Binder variants against a putative pyridoxal-dependent decarboxylase

The target is a putative pyridoxal-dependent decarboxylase from Actinomycetes.

Target sequence: MTTIPDHDFEQLLRSVLPRLAGQDPVDPARDLKEAGLDSMATIELLVRLEDTYGVEFPEETLTAATFATPAALWGVLRAQRAAVAR

Starting binder sequence: NNLNPLSLEERVKLFVADFIAIANFLFKHFSKDSSEEDAKKFGEILIEHLKIFVEEIKKVADSEEKGKEVLLSAALELHAARRDAKKAANQ

Co-folded model of the target and the binder:
């Protein structure tokens, strides 16, 4: 993957993870744990994404793998947006 | 140079503090759009999750990685509980 095609998503990631500040575009393969995604940041990110995009992450998607990289998180988010957008 | 690593008791306290911070964040986020009664019900749910977390984290706090895994799992359960409590309040 070369880039994530949603600037609002990247700005939200940068706002939650200071180590990503100044990365434009965000590397979709970046290890988010190494970028500083701890448990508090994970929950804050999750809440903000659900609010911003008007979706709910299904419980089965609430796993460490979902939050491993920006690409993984975006993929799950995009699937939820598609389900809502009828 | 870390010549005085954290004791098990200190590790448990740090994980519990992290869990409480997450619970407070979720409580604040829940409460601003909820009645006082619904916020109280959610607060009681958070307290029950805290009791469970304290017992679980004691079992793994000697491993930073396992402690972080248990914390993340417990935090995601709090988020799910917040979501369920919000749905119940809206019915």
């Amino acid at each position: 993957m070369t880039t994530i095609p949603d600037h609002d998503f990247e700005q939200l990631l940068r706002s939650v993870l200071p180590r990503l500040a100044g990365q434009d575009p965000v590397d979709p393969a970046r290890d988010l744990k190494e970028a500083g995604l701890d448990s508090m940041a994970t929950i804050e990110l999750l809440v903000r994404l659900e609010d911003t995009y008007g979706v709910e992450f299904p419980e089965e998607t609430l796993t460490a793998a979902t939050f491993a990289t920006p690409a993984a998180l975006w993929g799950v988010l995009r699937a939820q947006r598609a389900a809502v957008a009828r | 140079n870390n010549l005085n690593p954290l004791s098990l008791e200190e590790r448990v306290k740090l994980f519990v503090a992290d869990f409480i911070a997450i619970a407070n964040f979720l409580f604040k986020h829940f409460s601003k759009d909820s009645s006082e009664e619904d916020a109280k019900k959610f607060g009681e749910i958070l307290i029950e999750h805290l009791k469970i977390f304290v017992e679980e984290i004691k079992k793994v706090a000697d491993s930073e990685e396992k402690g972080k895994e248990v914390l993340l799992s417990a935090a995601l359960e709090l988020h799910a509980a917040r979501r369920d409590a919000k749905k119940a309040a809206n019915q």

All structures and binding outcomes here are computed, not measured.

What happens when the starting binder, the first reference, takes I to L at position 22 and L to T at position 72? The pair is predicted to diminish binding greatly. Binder I22, on helix 1, rests against target S39, M40 and I43, while binder L72, on helix 3, meets target S39 and T42. The variant cannot be placed reliably, so its contacts are unknown. Replacements carry forward only when a step improves on the reference.

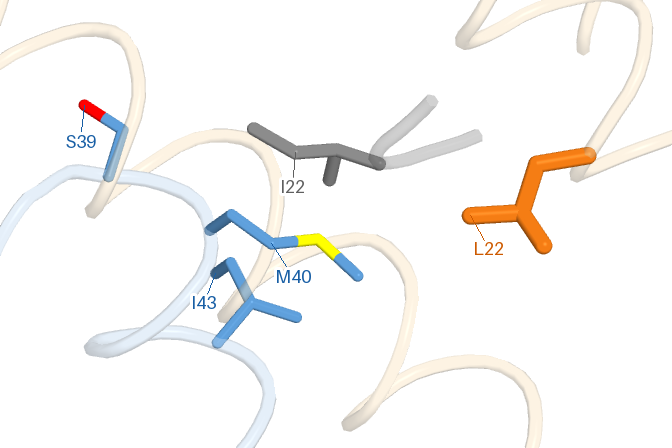
I to L at position 22, overlaid on the reference pose, with the old side chain gray, the new one orange and target S39, M40 and I43 blue. The close-ups each come from a single predicted structure, whose polar contacts are dashed; a bond that most other predictions lack is treated as absent in the text.

How does the binder fare with L to F at position 26 and H to V at position 29? Predicted binding diminishes sharply. On helix 1, L26 touches target I43, and H29 lies against target V47 and hydrogen-bonds to target D51. Valine's side chain cannot form that bond, and phenylalanine may crowd its site, but no dependable pose confirms either cause.

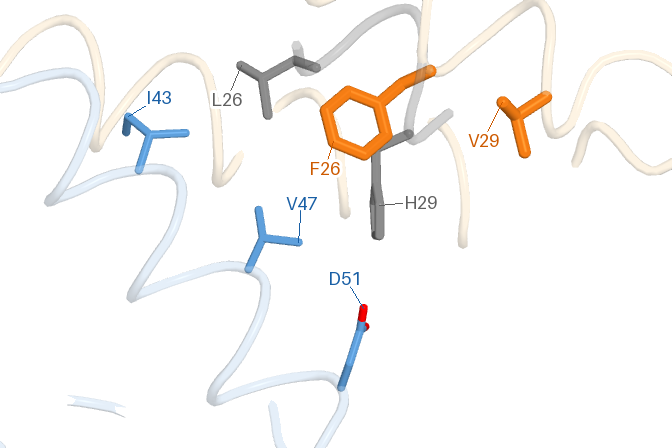
L to F at position 26 and H to V at position 29, overlaid on the reference pose beside target I43, V47 and D51.

What follows from I to L at position 22 with A to M at position 75? This step is predicted to diminish binding markedly. Binder L22 keeps target M40 and I43 but loses S39. On helix 3, M75 reaches target S39, M40 and I43, where alanine meets only I43. Binder F25 and L26 lose target I43, and binder L71 loses target S39, suggesting that the long methionine displaces its neighbours.

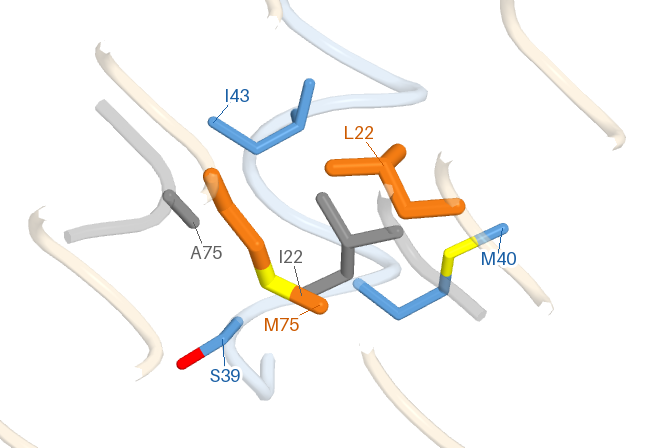
I to L at position 22 and A to M at position 75, with target S39, M40 and I43.

What is the effect of L to W at position 26 and L to T at position 71? Binding is expected to diminish greatly. In the reference, these leucines touch target I43 and S39, respectively. One replacement adds considerable bulk and the other removes nonpolar surface, but without a trustworthy pose their effects remain unclear.

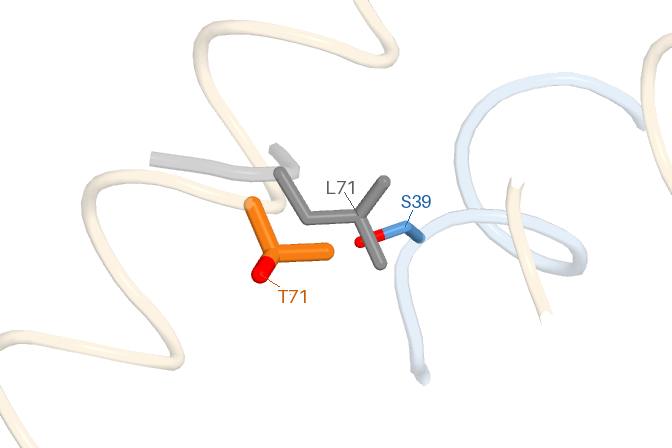
L to T at position 71, beside target S39.

How do L to N at position 71 and L to Y at position 76 compare with the reference? They are predicted to diminish binding severely. Binder L71 adjoins target S39, and binder L76, also on helix 3, sits against the nonpolar target I43 and L62. Both replacements bring polar groups that may be costly to bury, though the variant's placement is uncertain.

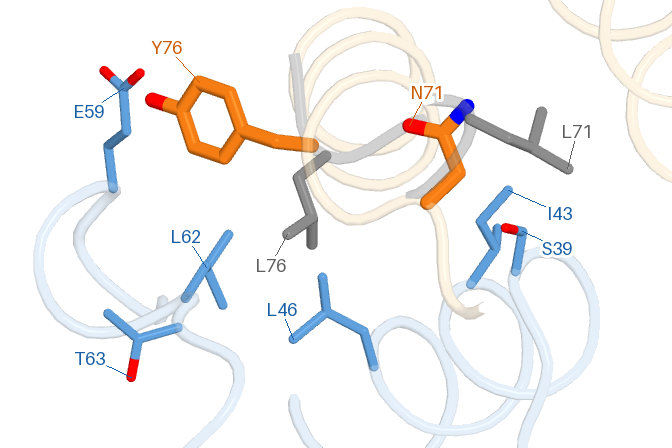
L to N at position 71 and L to Y at position 76, near target S39, I43, L46 and L62.

What about K to T at position 68 and K to N at position 87? Modelled binding diminishes steeply, and no reliable pose emerges. On helix 3, K68 only grazes target S39, whereas K87 forms a salt bridge with target E56. Neutral asparagine cannot supply that charge pairing, which may account for part of the loss.

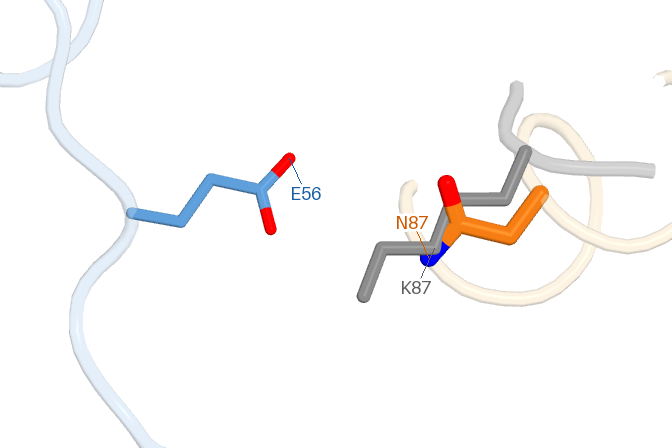
K to N at position 87, beside target E56.

Where do H to K at position 29 and L to S at position 71 lead? Together they are predicted to diminish binding greatly. Lysine could in principle pair with target D51, histidine's hydrogen-bond partner, but no credible pose shows this. Serine, meanwhile, offers much less surface than leucine to lay against target S39.

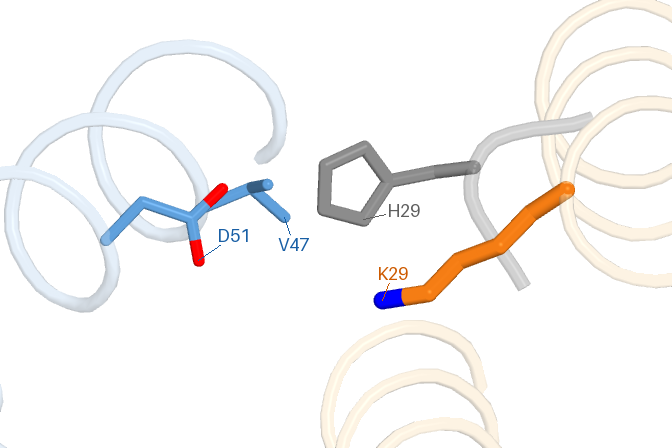
H to K at position 29, overlaid on the reference pose near target V47 and D51.

What comes of F to W at position 25 and H to D at position 29? The pair is predicted to boost binding, and this variant becomes the reference. Binder W25 keeps phenylalanine's contacts with target M40, E44 and V47 but loses I43. Binder D29 gives up histidine's contacts and puts a negative charge near target D51, normally a penalty. Elsewhere, binder R82 and R83 gain salt bridges to target D51 and E56, respectively. These bridges or the larger ring may outweigh the repulsion, but neither replacement can be credited alone.

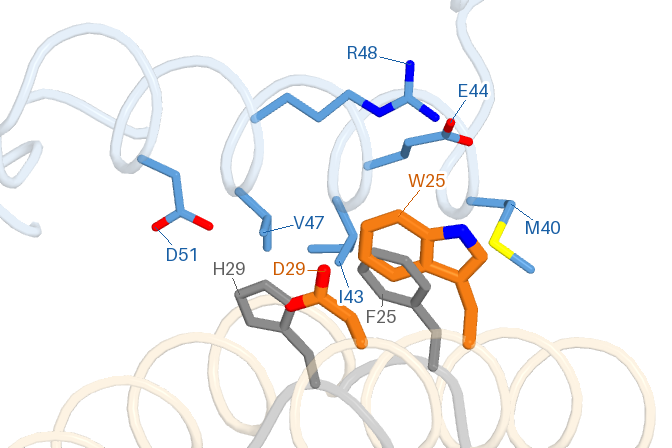
F to W at position 25 and H to D at position 29, with target M40, E44, V47 and D51.

How does this reference respond to I to T at position 22 and W to Y at position 25? Its predicted binding diminishes sharply. Both original side chains help cover target M40, with isoleucine also on target I43 and tryptophan on target V47. Smaller, more polar replacements may cover this patch poorly, although the new contacts cannot be determined.

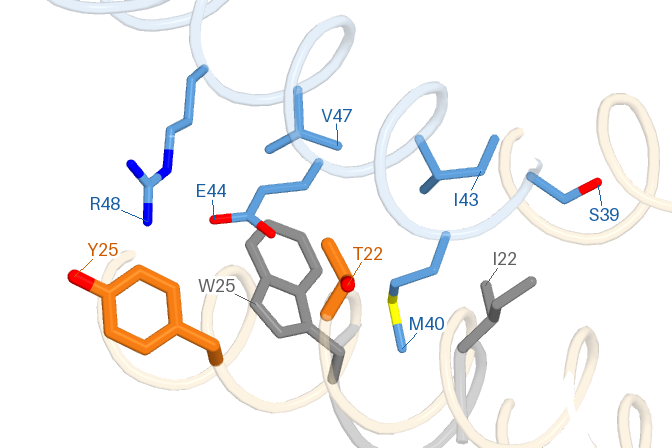
I to T at position 22 and W to Y at position 25, overlaid on the reference pose near target M40, I43, E44 and V47.

What do I to V at position 22 and L to Y at position 26 do? They are expected to diminish binding greatly. Binder I22 and L26 both lean on target I43. Shortening one and enlarging the other may spoil that shared fit, but the variant has no convincing pose to check.

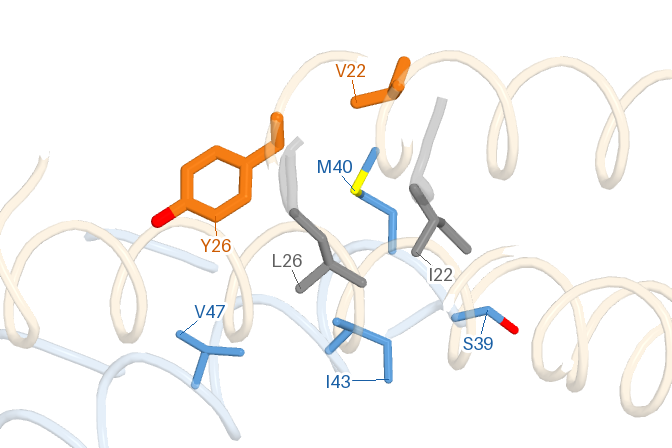
I to V at position 22 and L to Y at position 26, overlaid on the reference pose near target S39, M40, I43 and V47.

What results from L to M at position 71 and A to L at position 75? Computed binding diminishes markedly. Binder M71 only brushes target S39, where leucine makes fuller contact, and binder L75 meets target I43 as alanine does. Although binder H79 gains packing against target E50, binder L72 loses target S39 and T42, and binder L76 loses target I43. Extra bulk at position 75 again seems to push neighbours away.

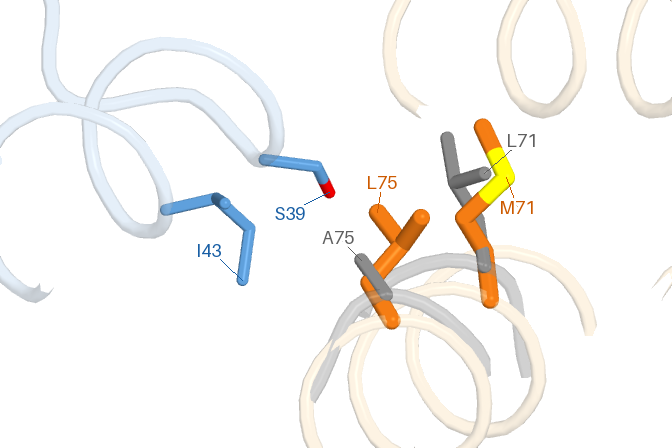
L to M at position 71 and A to L at position 75, with target S39 and I43.

How do I to M at position 22 and R to M at position 82 perform? This step is predicted to diminish binding severely, leaving the pose unresolved. R82, on helix 3, touches target V47 and forms a salt bridge with target D51, which methionine cannot do. At position 22, a flexible chain may fit target M40 and I43 less well than branched isoleucine.

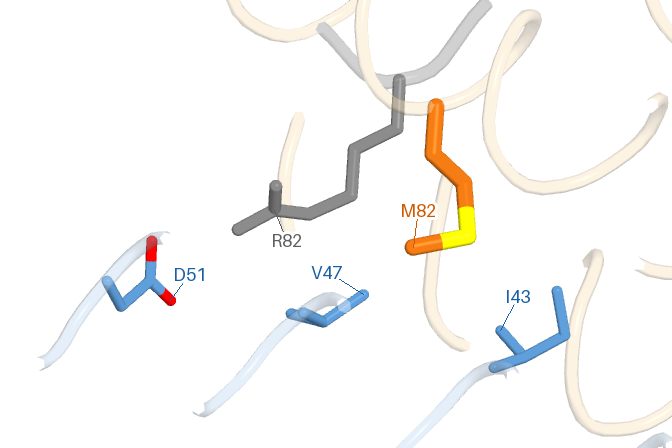
R to M at position 82, near target I43, V47 and D51.

What happens with L to F at position 76 and H to F at position 79? They are predicted to boost binding, and both enter the reference. Binder F76 retains leucine's contacts with target I43 and L62 and adds T42, L46, T63 and F67. Binder F79 loses histidine's hydrogen bond to target E50 but lies against it, keeping target L46 and adding V47 and L62. Binder L72 also reaches target A64. Together, the rings probably fill this largely nonpolar surface more completely.

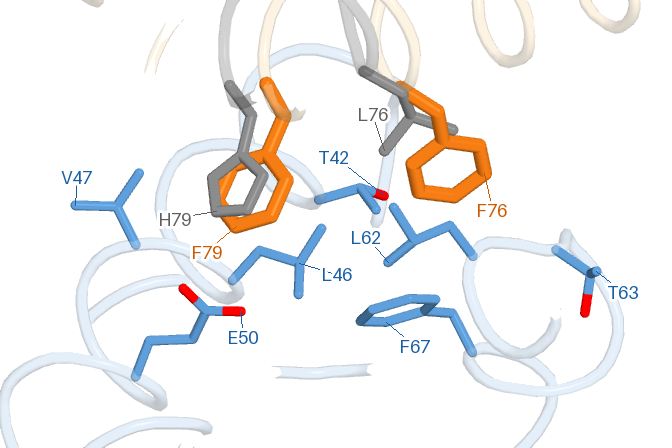
L to F at position 76 and H to F at position 79, with target T42, L46, V47, E50, L62, T63 and F67.

What is the outcome of F to M at position 79 and R to W at position 83? Binding is predicted to diminish greatly. Methionine removes the ring lying against target L46 and L62. R83, on helix 3, forms salt bridges with target E50 and E56 and a hydrogen bond to the backbone of target F57. Uncharged tryptophan probably disrupts this network, though the variant cannot be positioned with confidence.

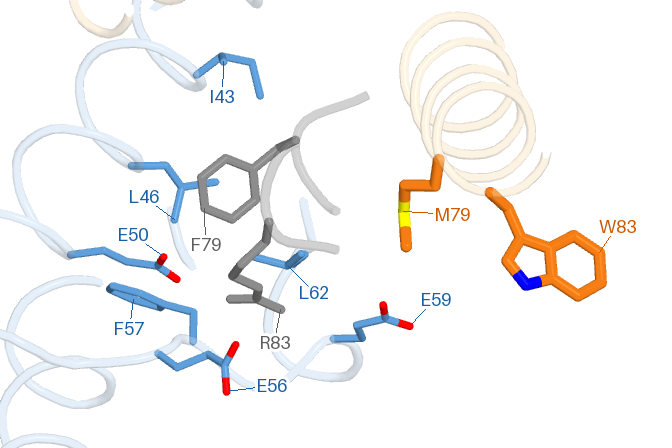
F to M at position 79 and R to W at position 83, overlaid on the reference pose near target L46, E50, E56, F57 and L62.

How does the binder fare with D to H at position 29 and A to V at position 80? The step is predicted to boost binding and gives the new reference. The restored binder H29 makes no lasting target contact, but the negative charge beside target D51 is gone. On helix 3, V80 settles against target E59, which alanine scarcely reaches. Less repulsion, better packing or both could explain the gain.

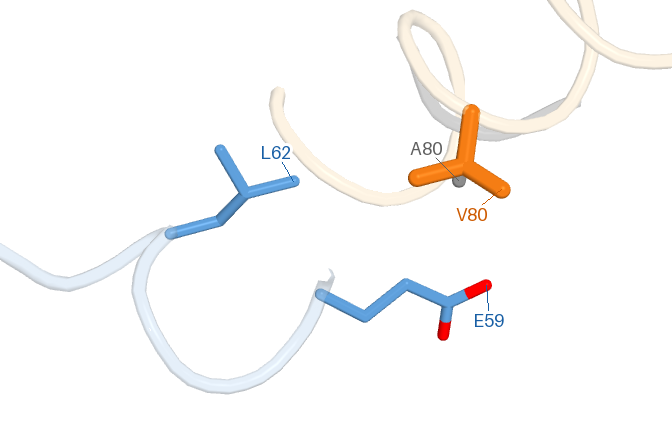
A to V at position 80, near target E59 and L62.

What follows from I to R at position 22 and F to W at position 79? Modelled binding diminishes sharply, although both new side chains keep their predecessors' target partners. Binder F76 loses target I43, binder H29 gains target V47, and the salt bridge to target E50 passes from binder R83 to R82. These shifts do not clearly explain so large a loss. Burying arginine's charge beside target M40 and I43 may contribute.

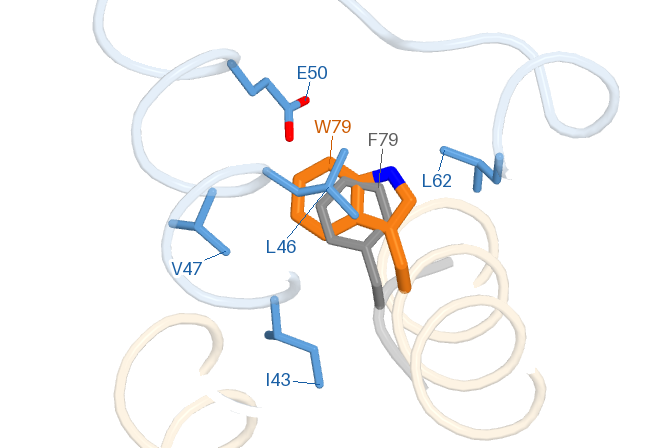
F to W at position 79, with target I43, L46, V47, E50 and L62.

What about A to W at position 75 and R to K at position 83? The pair is expected to diminish binding greatly. Binder K83 preserves the bridge to target E50 and the bond to the target F57 backbone, but not arginine's contact with target E56. Binder W75 touches target S39 as well as I43, and binder W25 gains target I43. However, binder L71 and L72 lose target S39, and L72 also loses target T42, again suggesting crowding from position 75.

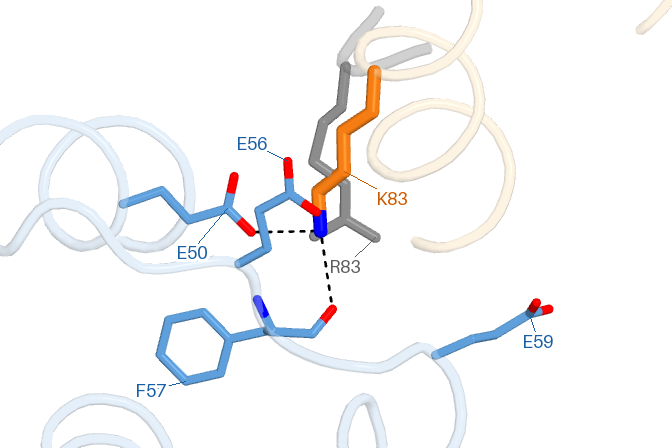
R to K at position 83, with target E50, E56, F57 and E59.

Where do R to A at position 83 and K to Y at position 87 lead? Predicted binding diminishes steeply. The replacements remove the positive charges that pair with target E50 and E56. A poorer match to this acidic patch is a likely cause, though there is no dependable pose to inspect.

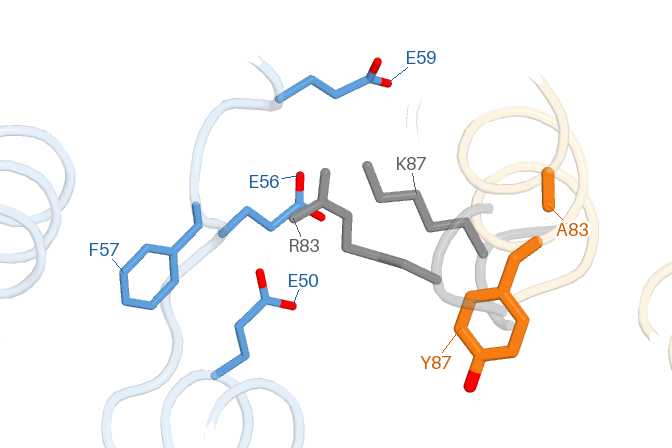
R to A at position 83 and K to Y at position 87, overlaid on the reference pose near target E50, E56, F57 and E59.

What comes of L to V at position 26 and R to Y at position 83? They are predicted to diminish binding severely. Valine may fall short of target I43, which leucine touches, and tyrosine cannot reproduce arginine's salt bridge with target E50. With the variant's placement uncertain, neither explanation is confirmed.

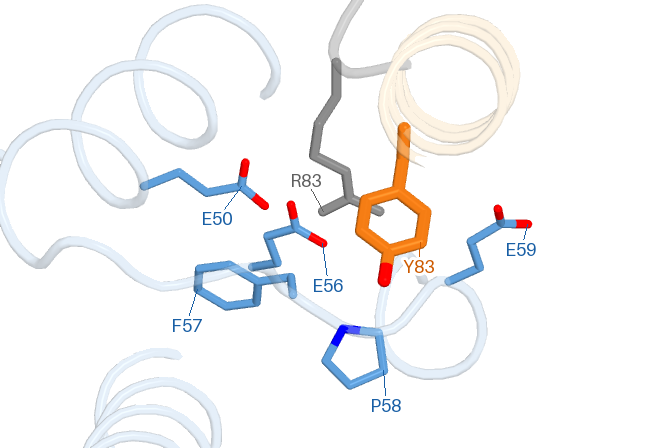
R to Y at position 83, overlaid on the reference pose near target E50, E56 and F57.

The best design overall has this sequence: NNLNPLSLEERVKLFVADFIAIANWLFKHFSKDSSEEDAKKFGEILIEHLKIFVEEIKKVADSEEKGKEVLLSAAFELFVARRDAKKAANQ

It carries F to W at position 25, L to F at position 76, H to F at position 79 and A to V at position 80. Together these are predicted to boost binding greatly over the start, and the modelled interface is confident.

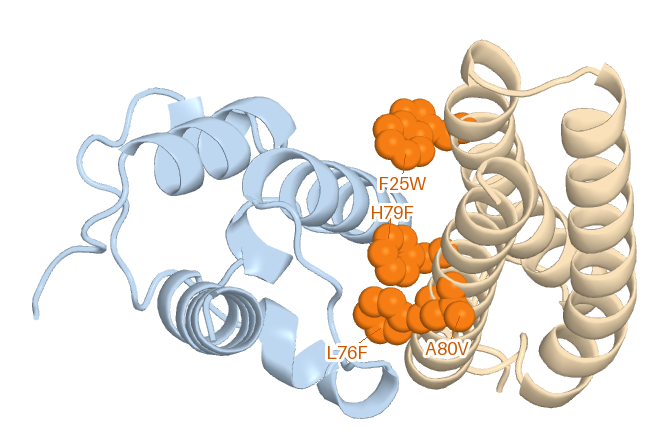
The whole final complex, with the target pale blue, the binder pale orange and side chains that differ from the start as orange spheres.

The predictions favor a closely fitted nonpolar interface with positive charge at one end. On binder helix 1, that means I22, aromatic W25 and L26 over target M40, I43 and V47. On helix 3, it means L71 and L72 beside target S39, a small A75 against target I43, aromatic F76 and F79 around target L46 and L62, and V80 against target E59. Binder R83 and K87 supply the charges for target E50 and E56.

The predictions disfavor bulk at binder position 75, loss of positive charge at 83 or 87, polar side chains at 71 or 72, and even conservative replacements at 22 or 26. At 76 and 79 they favor phenylalanine in particular, since variants with tyrosine at 76 or tryptophan at 79 fare poorly. Because every step changes two residues, each preference is inferred from paired replacements.